# Mutating a minibinder against an Activator of Hsp90 ATPase 1 family protein

The target was a protein of the Activator of Hsp90 ATPase 1 family, possibly a single domain of it, and the binder was an 86-residue miniprotein.

Target sequence: MSAAVMVGITLDVEPEEAFRLFTEEVDVWWQRGPKFRFRPRAHGTMKFEPGEGGRLVEIYDEAKGDLYEVGRILVWEPGHRLVFEWRGPNFREGQVTEVELKFKAVDAGTRITLEHRGWETLPQDHPARHGLSDRAFLTMQGGWWEEQLVAMRGKVGREGR

Starting binder: MEEEIEVIEPEPDDDDLVLLVDIDGDGEPDLYFSQRDGDEGIIVSNFNSDFDEELWEELLELKTFKEAIEFAKENYPQRYRVVKKQ

Co-folded model of the target and the binder:
Amino acid sequence: MSAAVMVGITLDVEPEEAFRLFTEEVDVWWQRGPKFRFRPRAHGTMKFEPGEGGRLVEIYDEAKGDLYEVGRILVWEPGHRLVFEWRGPNFREGQVTEVELKFKAVDAGTRITLEHRGWETLPQDHPARHGLSDRAFLTMQGGWWEEQLVAMRGKVGREGR
Amino acid sequence: MEEEIEVIEPEPDDDDLVLLVDIDGDGEPDLYFSQRDGDEGIIVSNFNSDFDEELWEELLELKTFKEAIEFAKENYPQRYRVVKKQ
């Protein structure tokens, strides 16, 4: 099965600012709680290292290099497109997903489309699947991204109006 | 199998409402629209559905939850419902 979820949201800012908010301000809007952190007992600082070949990371102790690498940035086009790899907890070799964001100017500001794809690389009994059917799992993943994107709009998009 | 369905007529100041649409008629929702900021702004989700890019672009042009409901009424009659988010 091809496994992807797509989530759309509109921000009342120009595409370049929407890109900046998503990337440079990620630690401001990234939600806290067990389902939003990459280590079971630690909260870190979320950071995009800008540019292709950079990383999305959760940093716990920068001086010691203690971090979780979520994934590598494959495409970095400010105001247009961002693609990065996503490795969640318990992902093993060969298990990789991709997150792609597209930023499109619309009358109300910027329409962001987020696609999280590649979930078929995880077997259905994988812990990250939570014992759910394919459709229920993708529904949960869509809700997960919805919570994050709504939080972003409420915390940073409103200020950039 | 018949399930109880809560059908809610949205109000402009409601939030946490969800519109579910079963595009292919298999009894499982394929589209998920979340109401946000009352009658303003929505989030659109598609669940592992292979529909063409034209449909997806049309869905993204929907600006309000009321527009999403009218879209569902017109294109997927009796295959949509509005519920409260859990």

The site comprised a target strand running from A4 to T10, nearby strand residues R111 and T113, and a helix presenting R135, L138, T139, E146, V150 and R153. The starting binder, the first baseline, paired its fourth strand with the target's through backbone hydrogen bonds and met the helix with charged and nonpolar side chains. All structures and binding effects were predicted by computer, not measured.

## D37A+F47L+L60A

Once D37A+F47L+L60A was made, the binder was predicted to grip the target about as tightly as the baseline. A37 gave up a salt bridge to target R153. L47 kept target L138 but traded V5 and T139 for A3 and D134, while helix residue A60 settled against target M6 and T113. The binder shifted, with gains apparently offsetting losses, and the baseline stayed.

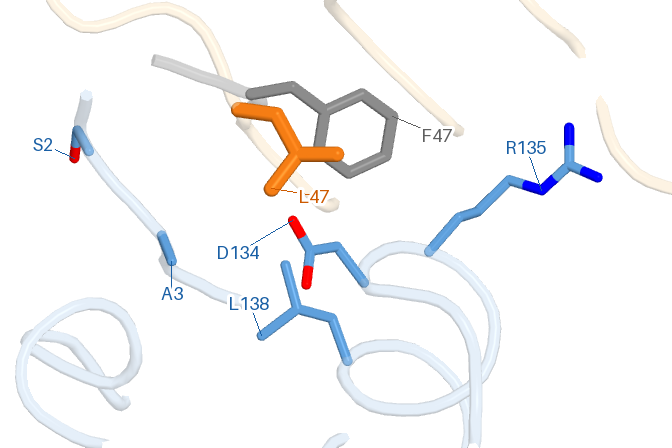
F47L near target A3, D134 and L138, with the old binder superimposed, the old side chain gray, the new one orange and target residues blue. In every panel, a dashed line is a polar contact in that particular model; only those that persist from model to model count as bonds in the text.

## I42Q+N48Q

For I42Q+N48Q, predicted binding was essentially unchanged. Loop position 42 only grazed the target with either side chain. Q48 lost a backbone hydrogen bond to target A4, but binder Y32 gained a hydrogen bond to target T139, perhaps in compensation. Neither mutation was kept.

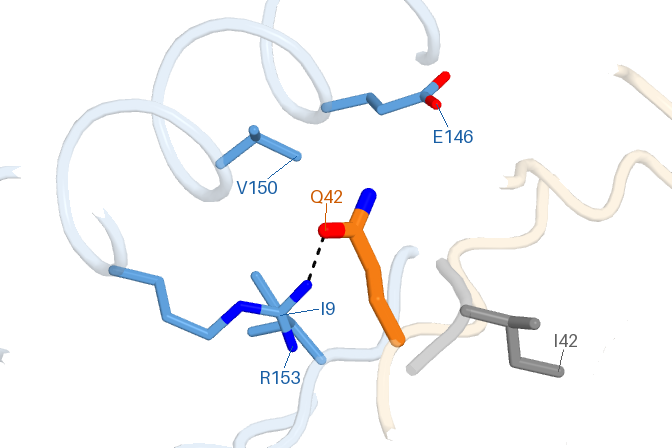
I42Q beside target I9, E146, V150 and R153.

## Y32R+G41L

With Y32R+G41L installed, the design was predicted to be a superior binder. On the binder's third strand, Y32 had made no lasting contact, whereas the long, positive arginine formed a salt bridge with target E146. Loop residue L41 had no steady partner, so the charge pairing was the likelier cause, although it was not tested alone. This design became the baseline.

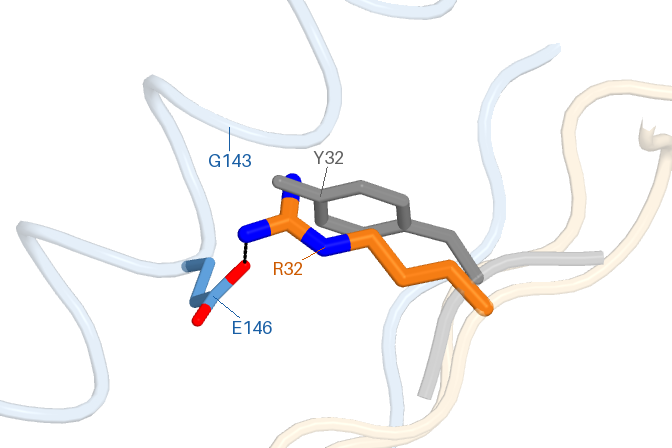
Y32R beside target G143 and E146.

## D26F+I43H+F47M+E57Q

Predicted engagement of the target by the D26F+I43H+F47M+E57Q variant waned sharply, and no reliable binding arrangement emerged. The mutations removed the binder charges that had paired D26 with target R135, and E57 with target K104 and R111. They also put a polar ring beside the target strand at position 43. Any of these could have contributed, and the design was dropped.

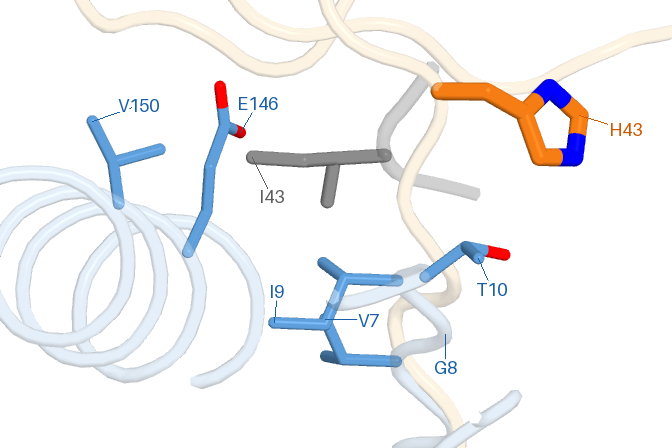
I43H, placed on the baseline pose, near target V7, G8, I9 and E146.

## L41V+V44A+E57Q

After L41V+V44A+E57Q, the modelled grip was looser than the baseline's, again without a trustworthy pose. Neutralizing binder E57 once more removed the charge behind its salt bridges. Binder V44 had only brushed target M6 and V7, but alanine favors strands less than valine does and may have loosened the pairing edge. The baseline stood.

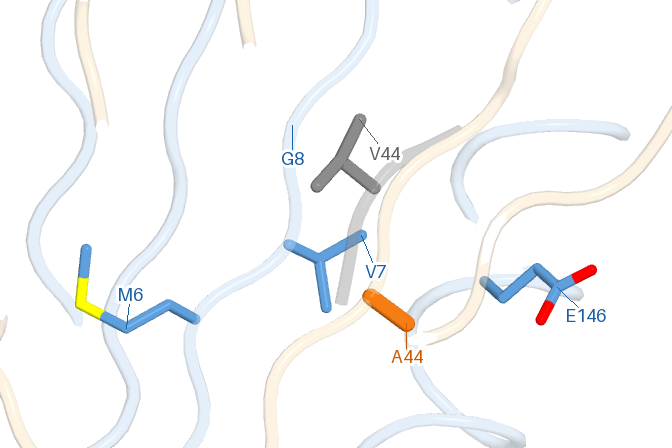
V44A, placed on the baseline pose, near target M6, V7 and G8.

## P29V+R36Y+I43V

The prediction for P29V+R36Y+I43V was improved binding. Binder I43 had merely skimmed target V7 and G8, while the shorter V43 nestled against I9 and E146, suggesting a better fit between strand and helix. Y36 replaced a salt bridge to target E146 with a hydrogen bond and still covered V150. V29 preserved the backbone hydrogen bond to target R135. All three mutations entered the baseline.

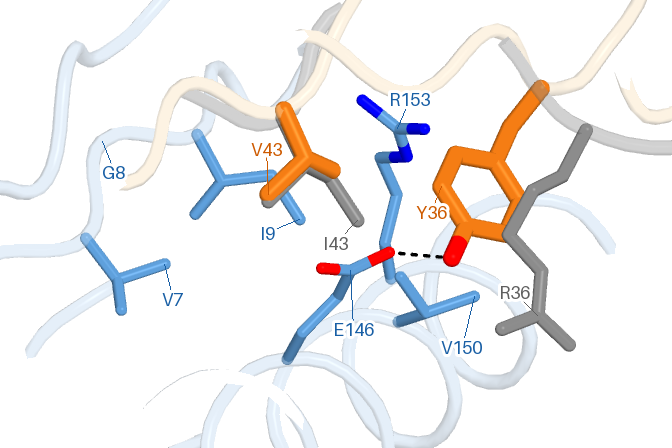
I43V and R36Y near target I9, E146 and V150.

## E28D+L41I+S49D+E61M

Carrying E28D+L41I+S49D+E61M, the design was a predicted inferior binder. D28 formed a salt bridge with target R135, but M61 lost the one to R111. D49 gave up a hydrogen bond to the backbone of target S2, and I41 eased away from target R153. The pose shifted, costing binder V43 its packing and V44 its backbone bond to target G8. The design was discarded.

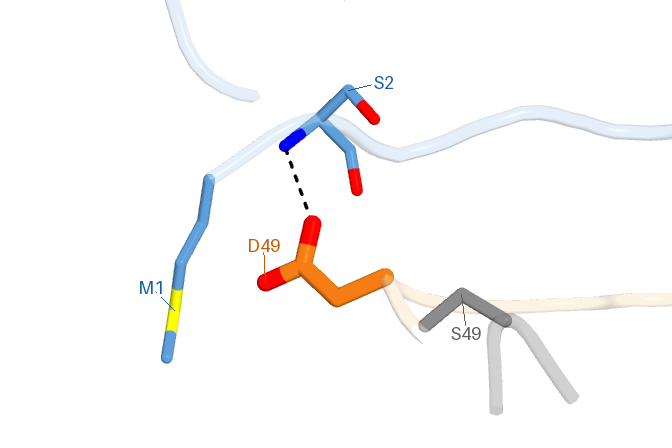
S49D beside target M1 and S2, with the old binder superimposed.

## R32V+I42Q+V43N+S45I

Computed engagement fell steeply for R32V+I42Q+V43N+S45I. Valine at binder position 32 could not maintain the salt bridge to target E146. The binder adopted a different pose, with Q42 hydrogen-bonded to target G8, N43 hydrogen-bonded to E146, and I45 against V5 and L138. These contacts apparently could not replace the original arrangement, and the baseline remained.

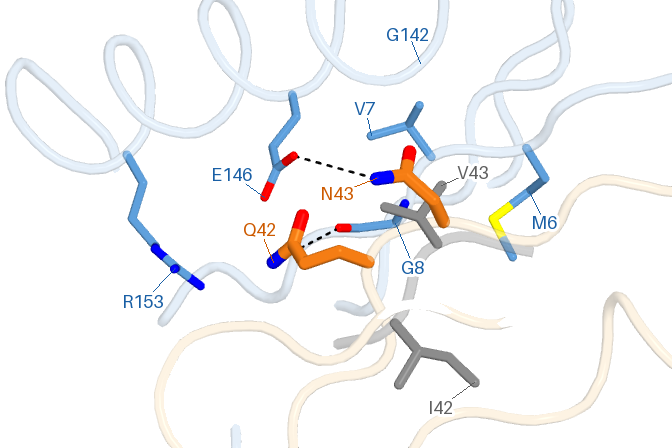
V43N and I42Q near target G8, G142 and E146, with the old binder superimposed.

## Y36R+N46A+F47Y

Once Y36R+N46A+F47Y was introduced, the expected grip was far looser. R36 regained its salt bridge to target E146 but no longer covered V150. A46 lost the backbone hydrogen bond to target M6, and Y47 left L138 and T139 for R135, perhaps because its hydroxyl suited that largely nonpolar patch poorly. None was retained.

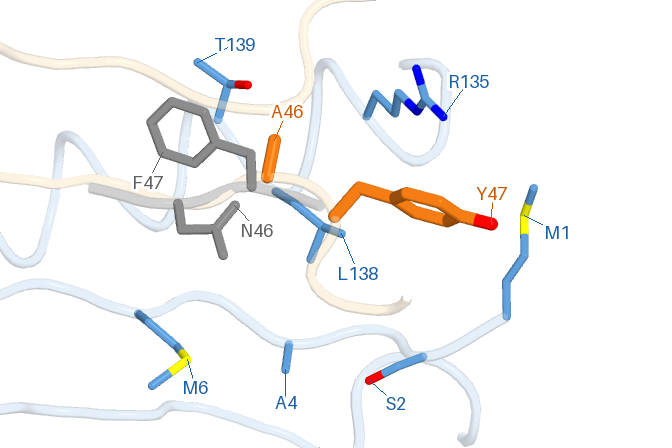
F47Y and N46A near target M6, R135, L138 and T139.

## V43M+F51Y+W56F

For V43M+F51Y+W56F, predicted binding was greatly weakened. M43 extended its reach to target V7, L149 and V150, and helix residue F56 added target T113, while Y51 lost contact with target M6. These contacts did not readily explain so large a decline, though a flexible methionine and a smaller ring at 56 may have fitted less well. The design was set aside.

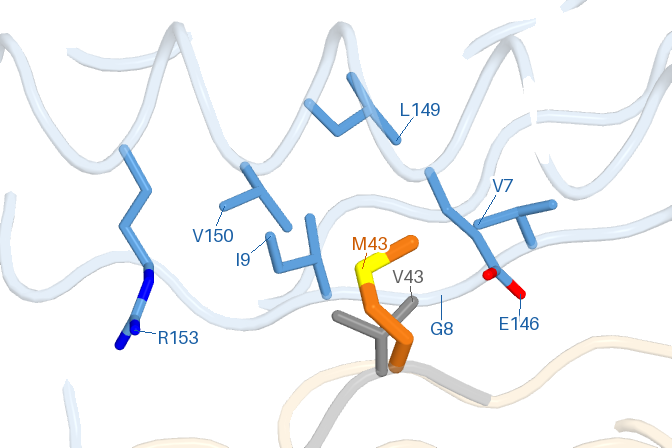
V43M among target V7, I9, E146, L149 and V150.

## V43Y+N48Q

With V43Y+N48Q in place, the design was modelled as a poorer binder. Y43 left target I9 and E146 and took over the backbone bond to G8 from binder V44, while binder N46 lost its bond to target M6. Q48 came to rest on target R135. Since N48Q had been tolerated earlier, the bulky tyrosine probably pushed the strands out of register. The baseline was kept.

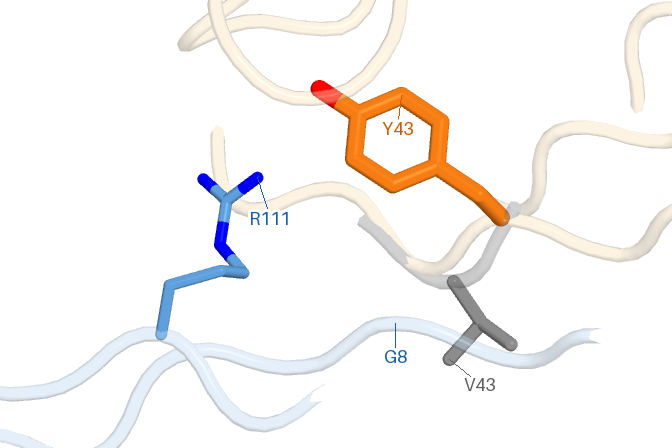
V43Y near target G8 and R111, with the old binder superimposed.

## D14E+L41P+N46R+K85R

Predicted engagement by the D14E+L41P+N46R+K85R variant intensified greatly. L41 had leaned on target R153, whereas P41 lay against T10 and hydrogen-bonded to R153 through its backbone, possibly helped by a stiffer loop. R46 kept the backbone bond to target M6 and added packing there, as arginine's long aliphatic stem allows. E14 made no steady contact, and R85 lost a salt bridge to target E146. Positions 41 and 46 were thus the likeliest contributors, and all four mutations joined the baseline.

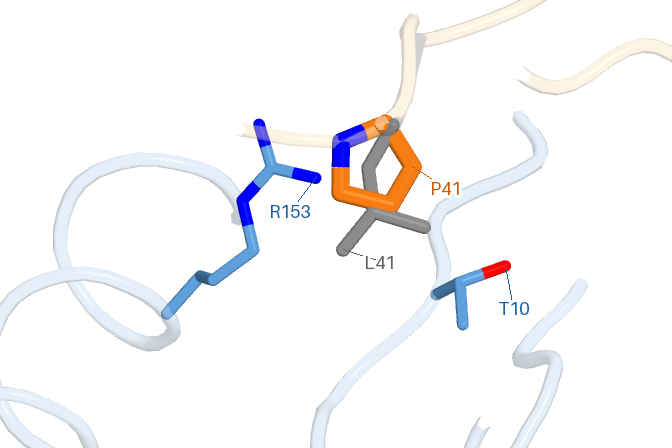
L41P beside target T10 and R153.

## V29G+R32Q+S45E+F47L

Once V29G+R32Q+S45E+F47L was made, the computed grip slackened greatly and no dependable pose remained. Q32 lacked the charge to pair with target E146, and E45 brought a negative charge near that same glutamate. G29 may have loosened the loop that bound target R135. F47L had been tolerated in an earlier setting, so its share was unclear. The design was rejected.

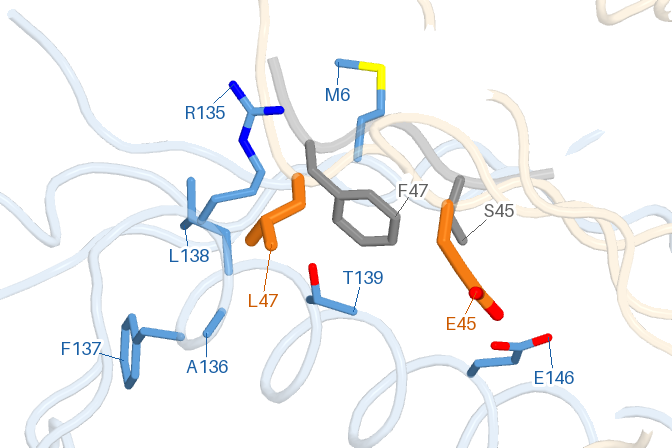
F47L and S45E, placed on the baseline pose, near target M6, L138, T139 and E146.

## V7E+D16G+D52S

The prediction for V7E+D16G+D52S was much weaker binding, with no credible pose. None of these binder positions had steadily touched the target, so contacts offered no explanation. Glycine in the second strand might have destabilized the binder's fold. The baseline stayed.

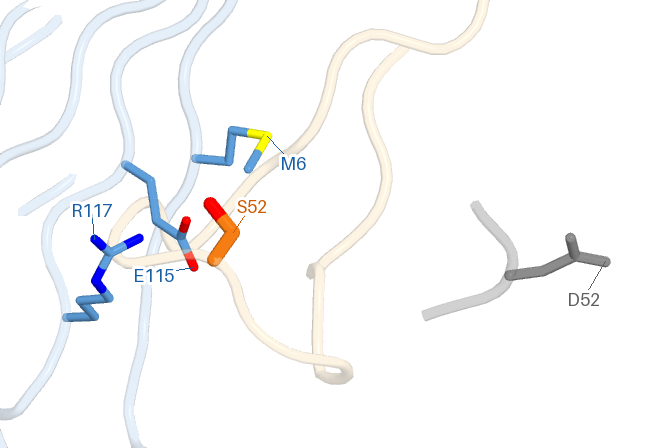
D52S, placed on the baseline pose, near target M6, E115 and R117.

## E40G+V44L+F47Y+S49Y

With E40G+V44L+F47Y+S49Y installed, the design was predicted to be a far inferior binder, and its placement was uncertain. In the baseline, E40 had rested against target R153, V44 had paired with G8, F47 had covered V5, L138 and T139, and S49 had bonded to S2. Changing them together plausibly disturbed the whole pairing edge. Nothing was carried forward.

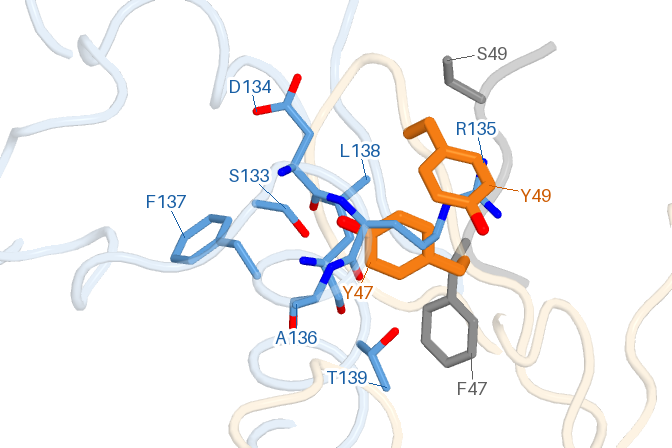
F47Y and S49Y, placed on the baseline pose, near target R135, L138 and T139.

## E28P+R32L+R46K+W56Y

Modelled engagement dropped markedly for E28P+R32L+R46K+W56Y. P28 and L32 lost their salt bridges to target R135 and E146, respectively. K46 and Y56 still contacted target M6, and Y56 added a hydrogen bond to G8, but the pose shifted and binder V29 released target R135. The lost charge pairs seemed the likeliest cause, and the baseline held.

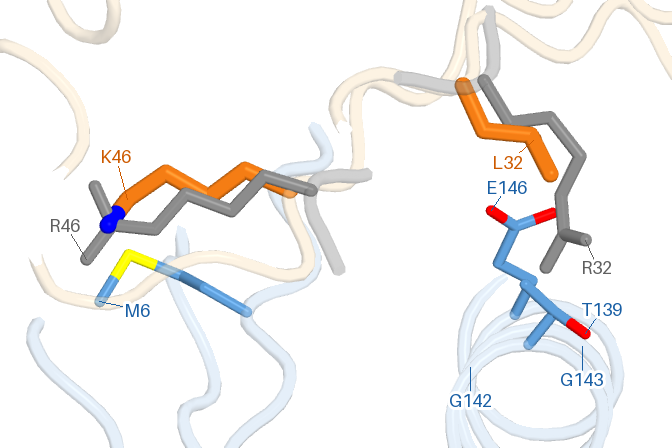
R32L and R46K near target M6, G143 and E146.

## I8S+F65I+Q78D

After I8S+F65I+Q78D, the predicted grip was about as tight as the baseline's. These binder positions had no lasting target contact before or after, consistent with the lack of effect. The mutations were not kept.

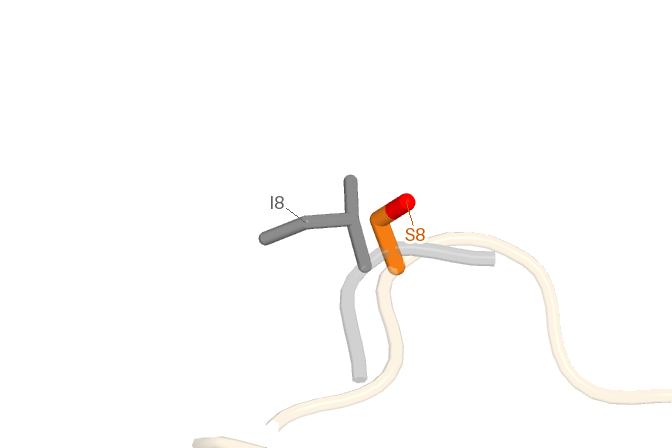
I8S, with no target residue close enough to be drawn.

## The final design and the target's preferences

The best design was the baseline established by D14E+L41P+N46R+K85R. Relative to the start it carried D14E+P29V+Y32R+R36Y+G41P+I43V+N46R+K85R, and it was predicted to bind far better, with a confidently modelled interface.

Final binder: MEEEIEVIEPEPDEDDLVLLVDIDGDGEVDLRFSQYDGDEPIVVSRFNSDFDEELWEELLELKTFKEAIEFAKENYPQRYRVVKRQ

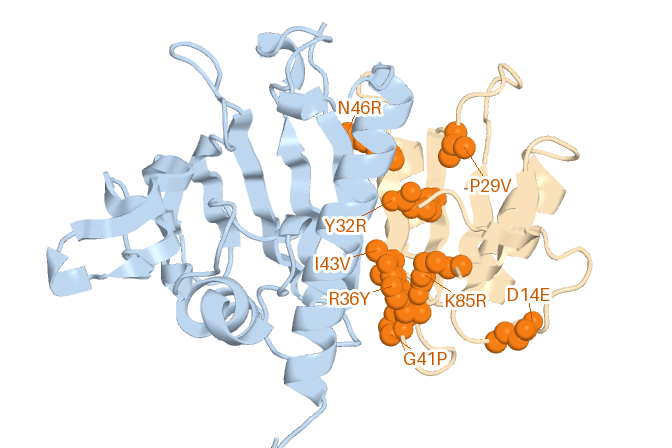
The final complex, with the target pale blue, the binder pale orange and side chains that differ from the start as orange spheres.

Because mutations came in groups, individual preferences remained inferences. The predictions favored a binder strand paired in register, with V44 and R46 making backbone bonds to target G8 and M6. They favored a compact valine at binder position 43 against target I9 and E146, a proline at 41 beside T10 and R153, and a phenylalanine at 47 over V5, L138 and T139. Binder Y36 covered target V150, and W56 covered M6.

Around this core, the predictions favored complementary charge: arginine at binder position 32 for target E146, acidic residues at 28 and 30 for R135, and glutamates at 57 and 61 for R111. They disfavored designs that removed these charges, placed long, aromatic or polar side chains at 43, put tyrosine at 47, or slid the paired strands out of register.